# An antibody Fv against the cobalamin biosynthesis protein CbiX

A glutamate on a helix was the landmark of this site on Oceanospirillum CbiX, and the antibody Fv reached from there across the neighboring strands. All structures and binding outcomes here were computed by a structure prediction model, and none was measured at the bench.

Target (possibly a single domain): MQQQKKVLVLLAHGSRDPRWQEPFHQLTQQITESQNNPVYLAFMELCSPSLEEVVAQVDSQQYQQLEIIPLFFSAGRHLRHDVPQQIEELARKYPQLSIHLQGPIGLHPKMTQTLTELIQDM

Starting Fv: VH: EVQLVESGGGLVQPGGSLRLSCAASGYDFDINIINWVRQAPGKGLEWVGRIYTKSGFAQYSGKFKGRFTISADTSKNTAYLQMNSLRAEDTAVYYCARLGPYEFFPERVWGQGTLVTVSS VL: DIQMTQSPSSLSASVGDRVTITCRSSQSLLSVVGNNYLEWYQQKPGKAPKLLIYKASSLESGVPSRFSGSGSGTDFTLTISSLQPEDFATYYCFQIYSNVLTFGQGTKVEIK

A model of the two together, with the target as the first chain:
């Protein structure tokens, strides 16, 4: 069985306000420390780095899989239109990478379960 | 809802060329990835390739690169499969399809298929 | 390319039987969020393939509940809990994990 090497990209909406950004940087560090895949944080707009800027940093000689995890509660216009368009461009520019856009993390069954349990414990 | 209709199949001699069309229609058509899949008589399904119709970027199974070309005309909402240097083993039903991933939506959609017969 | 190997290539079974079809991929199809990029298709003669199962275990809308999928990573199973006459068909696993998509070779199910 061939070993697969992956890069994870957390994708947040973005803000010019560094205080808005800081929880995402802290989350990125916690996730990085909890597992062995490299983890990057990208923003859709309003601050750096963009998704393209992050993907440009990936060592394609070492990594062949890239998973994008949108830090959203639902699929909005950005996730249905803007992000897929960016991925299309990236697929053209980096044909050696398999780029996977995951569904918004807020719709993951474990997220729903966790929110339910938290509310029940109140 | 996306609908796909193939056309352009028929009888062609070995060494010949043929262009298949895949006309697409539907709602929420902002991202369009069209796949070509073929099936020889009595055989299994075989992915040929796909195209991101807005950019014209295509990806192919290595088996077909060089002889088959996938293209699209967004003004006609149509993808094409150009097949050159055809051989008897290219005889198959050719489908166009939307195959995923699910996160890009919409649902999986297959055309009805169009038969290409390569025979003297 | 990711190779997909189905077993068996064909089988015969009676109405009411439990049928199991396996699929093995040459590479893991599992995402970091727990999604397996593996699908199961049913194809009847003269028809386009029909999606049954996506993400290895999720049942497509309108598909009877006697169909189920299981497995993760490289080993996957399609189960038909009580075979019906309309289940005579060929079944394919299909990976959508890589840039080059691949089908298994198919499993023909014949009803005795």
């Amino acid at each position: 069985m061939q070993q697969q090497k992956k890069v994870l990209v957390l994708l947040a909406h973005g803000s010019r306000d560094p205080r808005w950004q800081e929880p995402f940087h802290q989350l990125t560090q916690q996730i990085t420390e909890s597992q062995n895949n490299p983890v990057y944080l990208a923003f859709m707009e309003l601050c750096s780095p963009s998704l393209e800027e992050v993907v440009a940093q990936v060592d394609s000689q070492q990594y062949q899989q890239l998973e994008i995890i949108p830090l959203f509660f639902s699929a909005g216009r950005h996730l249905r239109h803007d992000v897929p368009q960016q991925i299309e461009e990236l697929a053209r520019k980096y044909p050696q990478l398999s780029i996977h856009l995951q569904g918004p993390i807020g719709l993951h069954p474990k997220m729903t379960q966790t929110l339910t349990e938290l509310i029940q414990d109140m | 809802e996306v609908q796909l209709v193939e056309s352009g199949g028929g009888l062609v001699q070995p060494g010949g060329s043929l262009r298949l069309s895949c006309a697409a229609s539907g709602y929420d058509f902002d991202i369009n990835i069209i796949n070509w899949v073929r099936q020889a008589p009595g055989k299994g399904l075989e992915w040929v390739g796909r195209i991101y119709t807005k950019s014209g970027f295509a990806q192919y199974s290595g088996k077909f690169k060089g002889r088959f070309t996938i293209s699209a005309d967004t003004s006609k909402n149509t993808a094409y499969l150009q097949m050159n240097s055809l051989r008897a083993e290219d005889t198959a039903v050719y489908y166009c399809a939307r195959l995923g991933p699910y996160e890009f939506f919409p649902e999986r959609v297959w055309g009805q298929g169009t038969l290409v017969t390569v025979s003297s | 390319d990711i190779q997909m190997t189905q077993s068996p290539s064909s089988l015969s079974a009676s109405v009411g039987d439990r049928v199991t079809i396996t699929c093995r991929s040459s590479q893991s199809l599992l995402s970091v969020v727990g999604n397996n990029y593996l699908e199961w298709y049913q194809q009847k003669p003269g028809k386009a393939p029909k999606l049954l199962i996506y993400k290895a275990s999720s049942l497509e809308s309108g598909v009877p509940s006697r169909f189920s999928g299981s497995g993760s990573g490289t080993d996957f199973t399609l189960t038909i809990s009580s075979l019906q006459p309309e289940d005579f068909a060929t079944y394919y696993c299909f990976q959508i994990y890589s840039n080059v998509l691949t089908f298994g070779q198919g499993t023909k199910v014949e009803i005795k």

Numbering ran sequentially along each chain. At the start, heavy-chain Y52 and S55 met that glutamate, E88, while heavy-chain F57 lay against target A91, R92 and P95. Light-chain CDR-L1 and CDR-L3 covered the strands around target K6, E67, H100 and Q102. Each mutant was made from, and compared with, the best design so far, called the template.

## Heavy-chain F104->Y; light-chain S28->T, V32->T, N35->R

Combining heavy-chain F104->Y with light-chain S28->T, V32->T and N35->R was predicted to be strongly deleterious. No reliable pose emerged. Heavy-chain F104 had rested on target L101, and light-chain V32 on target L8 and E67. Adding hydroxyls beside those leucines may have been costly, though no swap was isolated.

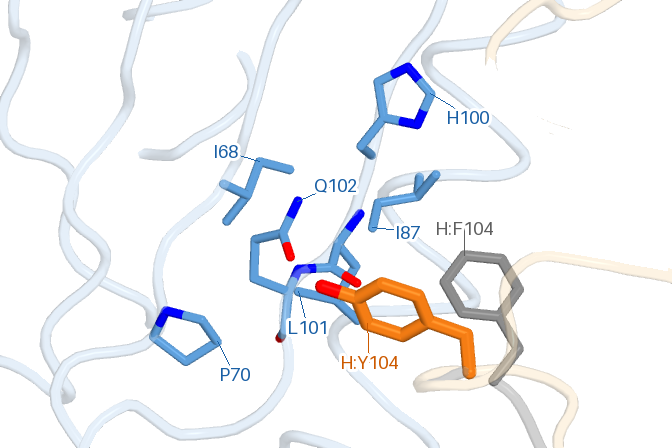
Heavy-chain F104->Y overlaid on the template's pose near target I87 and L101, with the old side chain gray, the new orange and target residues blue. These views use one predicted model apiece and draw its polar contacts as dashes; the description keeps to bonds found in a majority of the models.

## Heavy-chain E103->D

With heavy-chain E103->D, predicted affinity increased. The glutamate had only grazed target G103, whereas the aspartate hydrogen-bonded to its backbone, presumably because the shorter side chain placed the carboxylate better. Heavy-chain Y102 also settled against target P84 and L101, and light-chain Y37 against target H100. This mutant became the template.

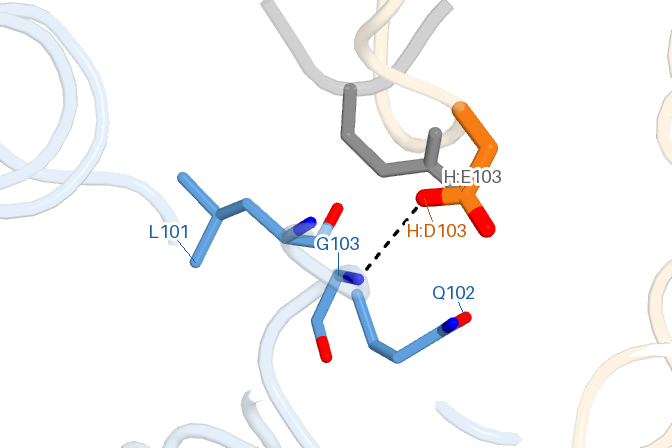
Heavy-chain E103->D beside target L101, Q102 and G103.

## Heavy-chain D30->S

Heavy-chain D30->S was predicted to be neutral. In this template the aspartate formed a salt bridge with target R80, while serine merely brushed target H81 and Q85. The ion pair apparently contributed little, as often happens when water competes for the charges. The template kept D30.

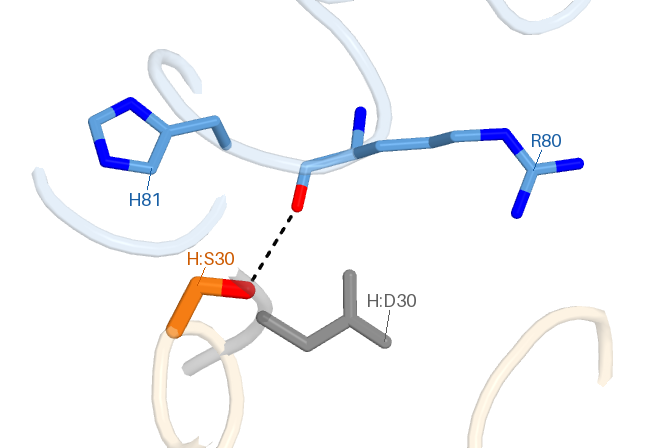
Heavy-chain D30->S near target R80 and H81.

## Light-chain Y37->H

The light-chain Y37->H mutant was expected to be a weaker binder. Tyrosine had lain against target H100 and hydrogen-bonded to Q102; histidine, probably too short for both jobs, scarcely reached Q102. A new hydrogen bond from light-chain Y97 to target E67 did not compensate, and Y37 stayed.

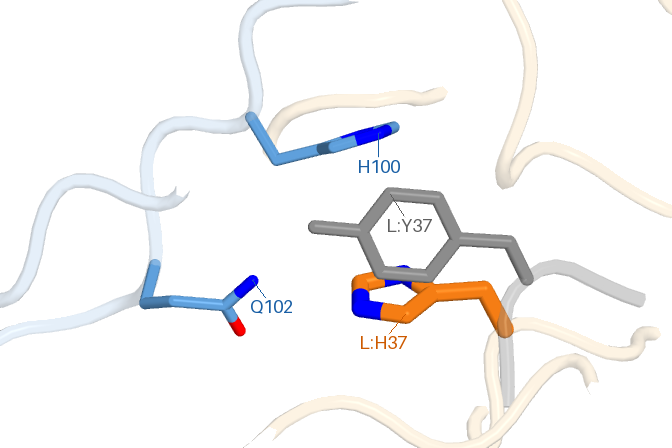
Light-chain Y37->H with target H100 and Q102.

## Heavy-chain D103->L; light-chain S28->H, S31->R, Y37->W

Heavy-chain D103->L with light-chain S28->H, S31->R and Y37->W was computed to be highly unfavorable. The model could not place this mutant confidently. Leucine could not supply the aspartate's hydrogen bond to target G103, and tryptophan lacked the tyrosine's hydroxyl near target Q102. Either could have mattered, as could enlarging the lightly engaged serines.

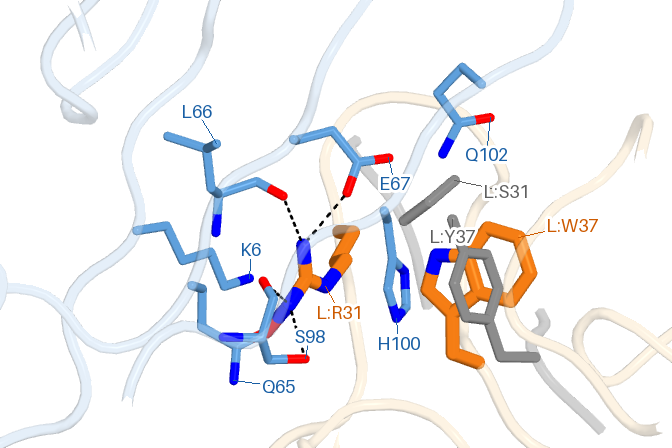
Light-chain S31->R and Y37->W near target K6, E67, H100 and Q102.

## Heavy-chain D30->A, I31->M, K54->V, D103->E

Predicted affinity decreased for heavy-chain D30->A, I31->M, K54->V and D103->E. Alanine gave up the salt bridge to target R80, methionine shifted from target P84 and E88 toward R80 and H81, and valine lost the backbone hydrogen bond to E88. The restored glutamate touched target G103 without hydrogen-bonding, and heavy-chain Y102 left target P84 and L101. That reversal of the earlier gain plausibly explained part of the decline.

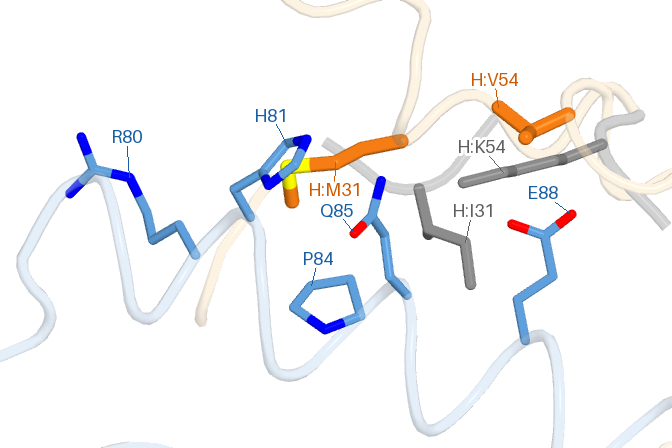
Heavy-chain I31->M and K54->V along target R80, H81, P84 and E88.

## Heavy-chain D30->Y, T53->I, S55->T, Y102->R

The mutant carrying heavy-chain D30->Y, T53->I, S55->T and Y102->R was expected to be a much weaker binder. Its pose was uncertain. Arginine put a charge where the ring had covered nonpolar target P84 and L101, and branching at position 55 may have crowded the backbone's approach to target E88.

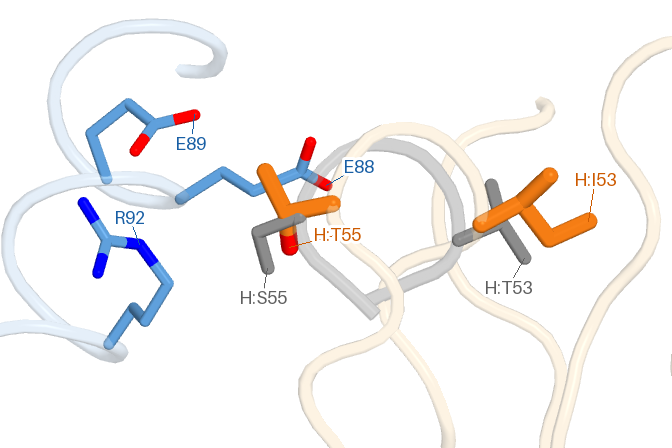
Heavy-chain S55->T and T53->I overlaid on the template's pose near target E88 and R92.

## Heavy-chain Y52->M, Y102->W; light-chain Y37->Q

Heavy-chain Y52->M and Y102->W, together with light-chain Y37->Q, were predicted to be severely deleterious. No dependable complex resulted. These tyrosines had lain against target E88 and A91, P84 and L101, and H100, respectively. Flexible methionine and glutamine, and the larger tryptophan, may have matched those surfaces poorly.

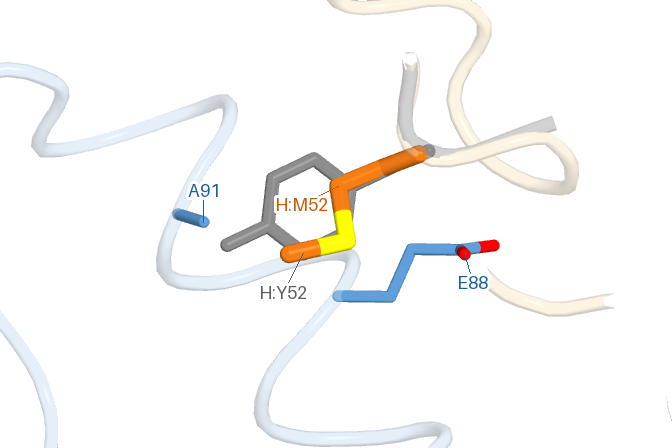
Heavy-chain Y52->M overlaid on the template's pose beside target E88 and A91.

## Heavy-chain K54->H; light-chain Y97->H, S98->D

Heavy-chain K54->H with light-chain Y97->H and S98->D was computed to be favorable. Heavy-chain H54 kept the backbone hydrogen bond to target E88 and added packing against Q85 and E88. Light-chain H97 stopped packing against target H100 but gained a backbone hydrogen bond to target S98, while light-chain D98 made only glancing contact.

Nearby, heavy-chain P101 met target H100 and paired backbone to backbone with target L101, although light-chain V32 and V33 lost backbone hydrogen bonds. The closer fit on helix and strand may have outweighed those losses. All three swaps entered the template, with none individually credited.

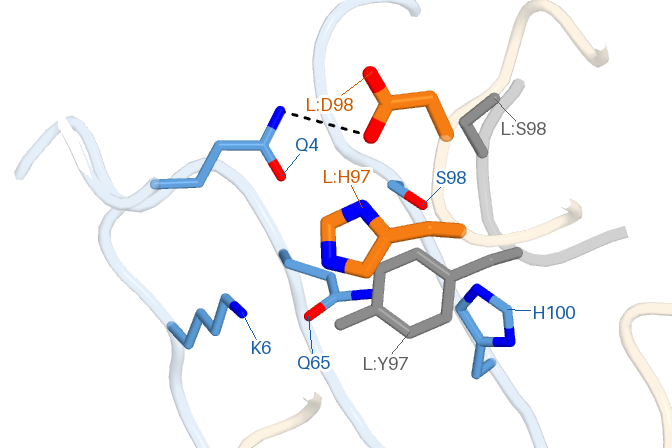
Light-chain Y97->H and S98->D near target Q4, Q65, S98 and H100.

## Heavy-chain Y52->V, Y102->V, D103->T

After heavy-chain Y52->V, Y102->V and D103->T, predicted affinity decreased sharply. The pose became unreliable. Valine was probably too short to replace the rings against target E88 and A91 or P84, I87 and L101. Threonine may also have disturbed the backbone pairing that position 103 now made with target L101.

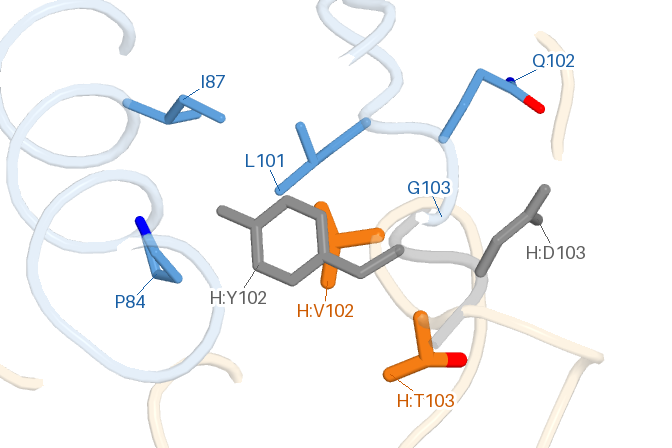
Heavy-chain Y102->V and D103->T overlaid on the template's pose near target P84, I87 and L101.

## Heavy-chain Y102->F, D103->N; light-chain I96->V, H97->Y

Heavy-chain Y102->F and D103->N with light-chain I96->V and H97->Y gave a mutant expected to be a stronger binder. Phenylalanine kept the contacts with target P84, I87 and L101, suggesting that this nonpolar patch needed no hydroxyl. Asparagine lost the backbone pairing with L101, while heavy-chain F104 gained target A75.

Light-chain V96 retained its backbone hydrogen bond to target H100, and the returning Y97 traded its own for one to target Q65. Light-chain S31 left target E67. These mixed changes did not clearly explain the gain, but all four swaps joined the template.

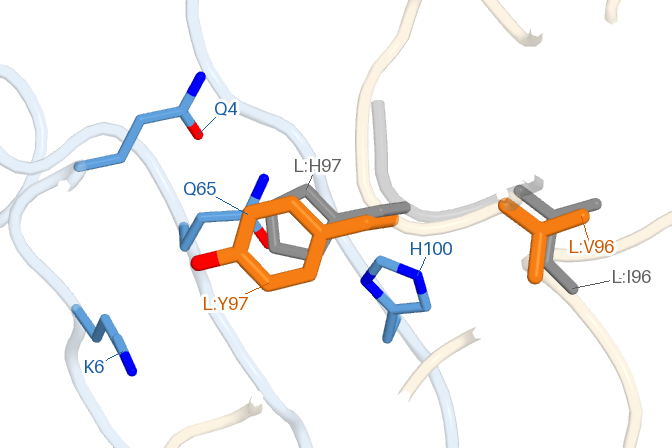
Light-chain H97->Y and I96->V near target K6, Q65 and H100.

## Heavy-chain S55->Y, F104->A; light-chain Y97->K, N99->T

Heavy-chain S55->Y and F104->A plus light-chain Y97->K and N99->T were computed to be very unfavorable. No convincing pose remained. Alanine removed the ring lying against target A75, L79, G103 and P104, and tyrosine may have been too bulky beside target E88. Light-chain N99 also lost the amide that had bonded to the backbone of target P95 and L97.

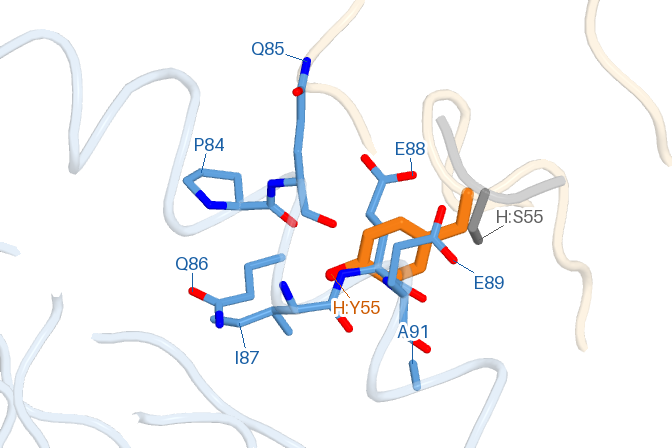
Heavy-chain S55->Y overlaid on the template's pose near target Q85, E88 and E89.

## Heavy-chain Y52->R, S55->P, F102->W, F104->Y

A large decrease in predicted affinity followed heavy-chain Y52->R, S55->P, F102->W and F104->Y. The complex could not be modelled with confidence. Proline lacks a backbone NH, a likely donor to target E88, and both enlarged CDR-H3 rings brought polar groups to largely nonpolar surfaces. Their separate effects remained unknown.

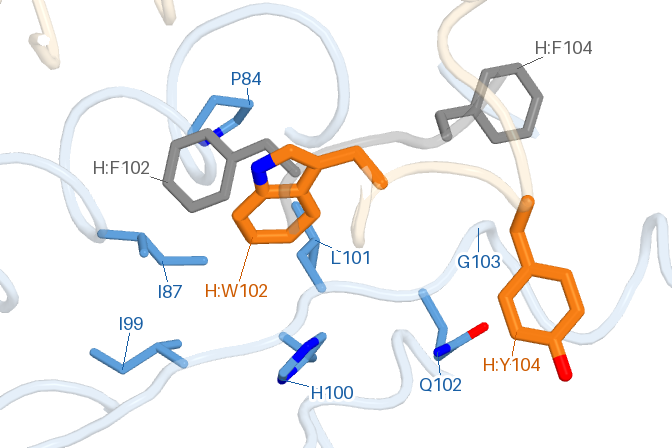
Heavy-chain F104->Y and F102->W overlaid on the template's pose near target P84, I87, L101 and G103.

## Heavy-chain N32->D, F57->I, F105->Q

Heavy-chain N32->D, F57->I and F105->Q were predicted to be markedly deleterious. Aspartate lost the asparagine's hydrogen bond to target E88, plausibly through charge repulsion. Isoleucine kept target R92 but lost A91 and P95, and glutamine abandoned target R80. Heavy-chain T53 and H54 also loosened their hold on E88, and new contacts from heavy-chain I31 and S55 did not make up the difference.

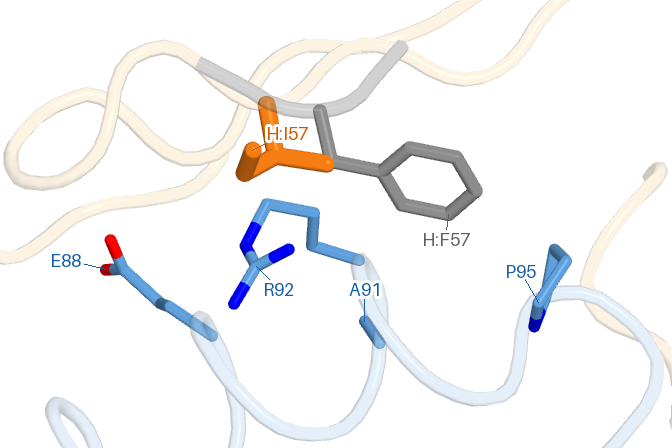
Heavy-chain F57->I beside target A91, R92 and P95.

## Heavy-chain T53->F, S55->D; light-chain Y37->S, N99->S

With heavy-chain T53->F and S55->D and light-chain Y37->S and N99->S, the mutant was expected to be a far weaker binder. Its placement was unresolved. Aspartate brought another negative charge toward target E88. The serines were probably too short to reach target E67 and Q102 from position 37, or the P95 and L97 backbone from position 99.

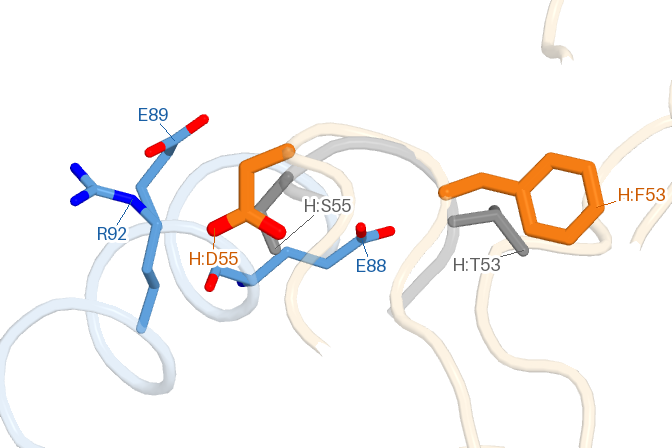
Heavy-chain S55->D and T53->F overlaid on the template's pose near target E88, E89 and R92.

## Heavy-chain S55->Y, F57->L, F105->Y; light-chain Y97->I

Heavy-chain S55->Y, F57->L and F105->Y with light-chain Y97->I were computed to be strongly unfavorable. No trustworthy pose was found. Tyrosine may again have crowded target E88, while leucine and isoleucine removed flat rings from against target A91, R92 and P95 and from against Q65, respectively.

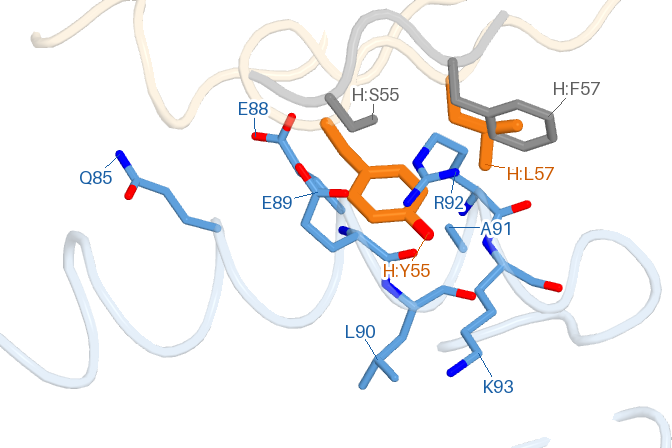
Heavy-chain S55->Y and F57->L overlaid on the template's pose near target E88, A91 and R92.

## The resulting design and what CbiX wanted

The best design differed from the start by heavy-chain K54->H, Y102->F and E103->N (by way of aspartate), and light-chain I96->V and S98->D. It was expected to be a much stronger binder, and its interface was modelled with confidence.

Final Fv: VH: EVQLVESGGGLVQPGGSLRLSCAASGYDFDINIINWVRQAPGKGLEWVGRIYTHSGFAQYSGKFKGRFTISADTSKNTAYLQMNSLRAEDTAVYYCARLGPFNFFPERVWGQGTLVTVSS VL: DIQMTQSPSSLSASVGDRVTITCRSSQSLLSVVGNNYLEWYQQKPGKAPKLLIYKASSLESGVPSRFSGSGSGTDFTLTISSLQPEDFATYYCFQVYDNVLTFGQGTKVEIK

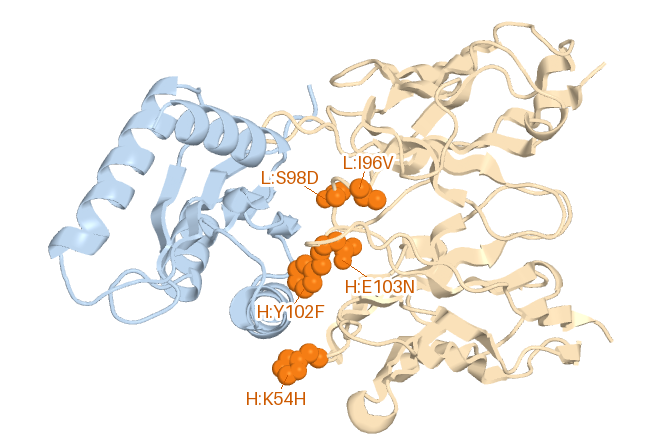
The whole final complex, with the target pale blue, the binder pale orange and side chains differing from the start as orange spheres.

The predictions favored surrounding target E88 with neutral hydrogen-bonding partners: heavy-chain N32 and the backbone of T53, H54 and S55, with position 55 kept small. They also favored aromatic heavy-chain residues: Y52 against target E88 and A91, F57 against A91, R92 and P95, F102 against P84, I87 and L101, F104 against A75, L79 and P104, and F105 against R80. Heavy-chain position 103 fared best with short polar aspartate or asparagine, while the salt bridge from position 30 appeared dispensable.

Along the strands, the predictions favored light-chain Y37 reaching target E67, H100 and Q102, backbone hydrogen bonds from light-chain V96 and Y97, and the light-chain N99 amide against the backbone of target P95 and L97. The changes to avoid, mostly inferred from combined swaps, were acid or bulk close to target E88, loss of the heavy-chain rings or their enlargement in CDR-H3, and shortening of light-chain Y37.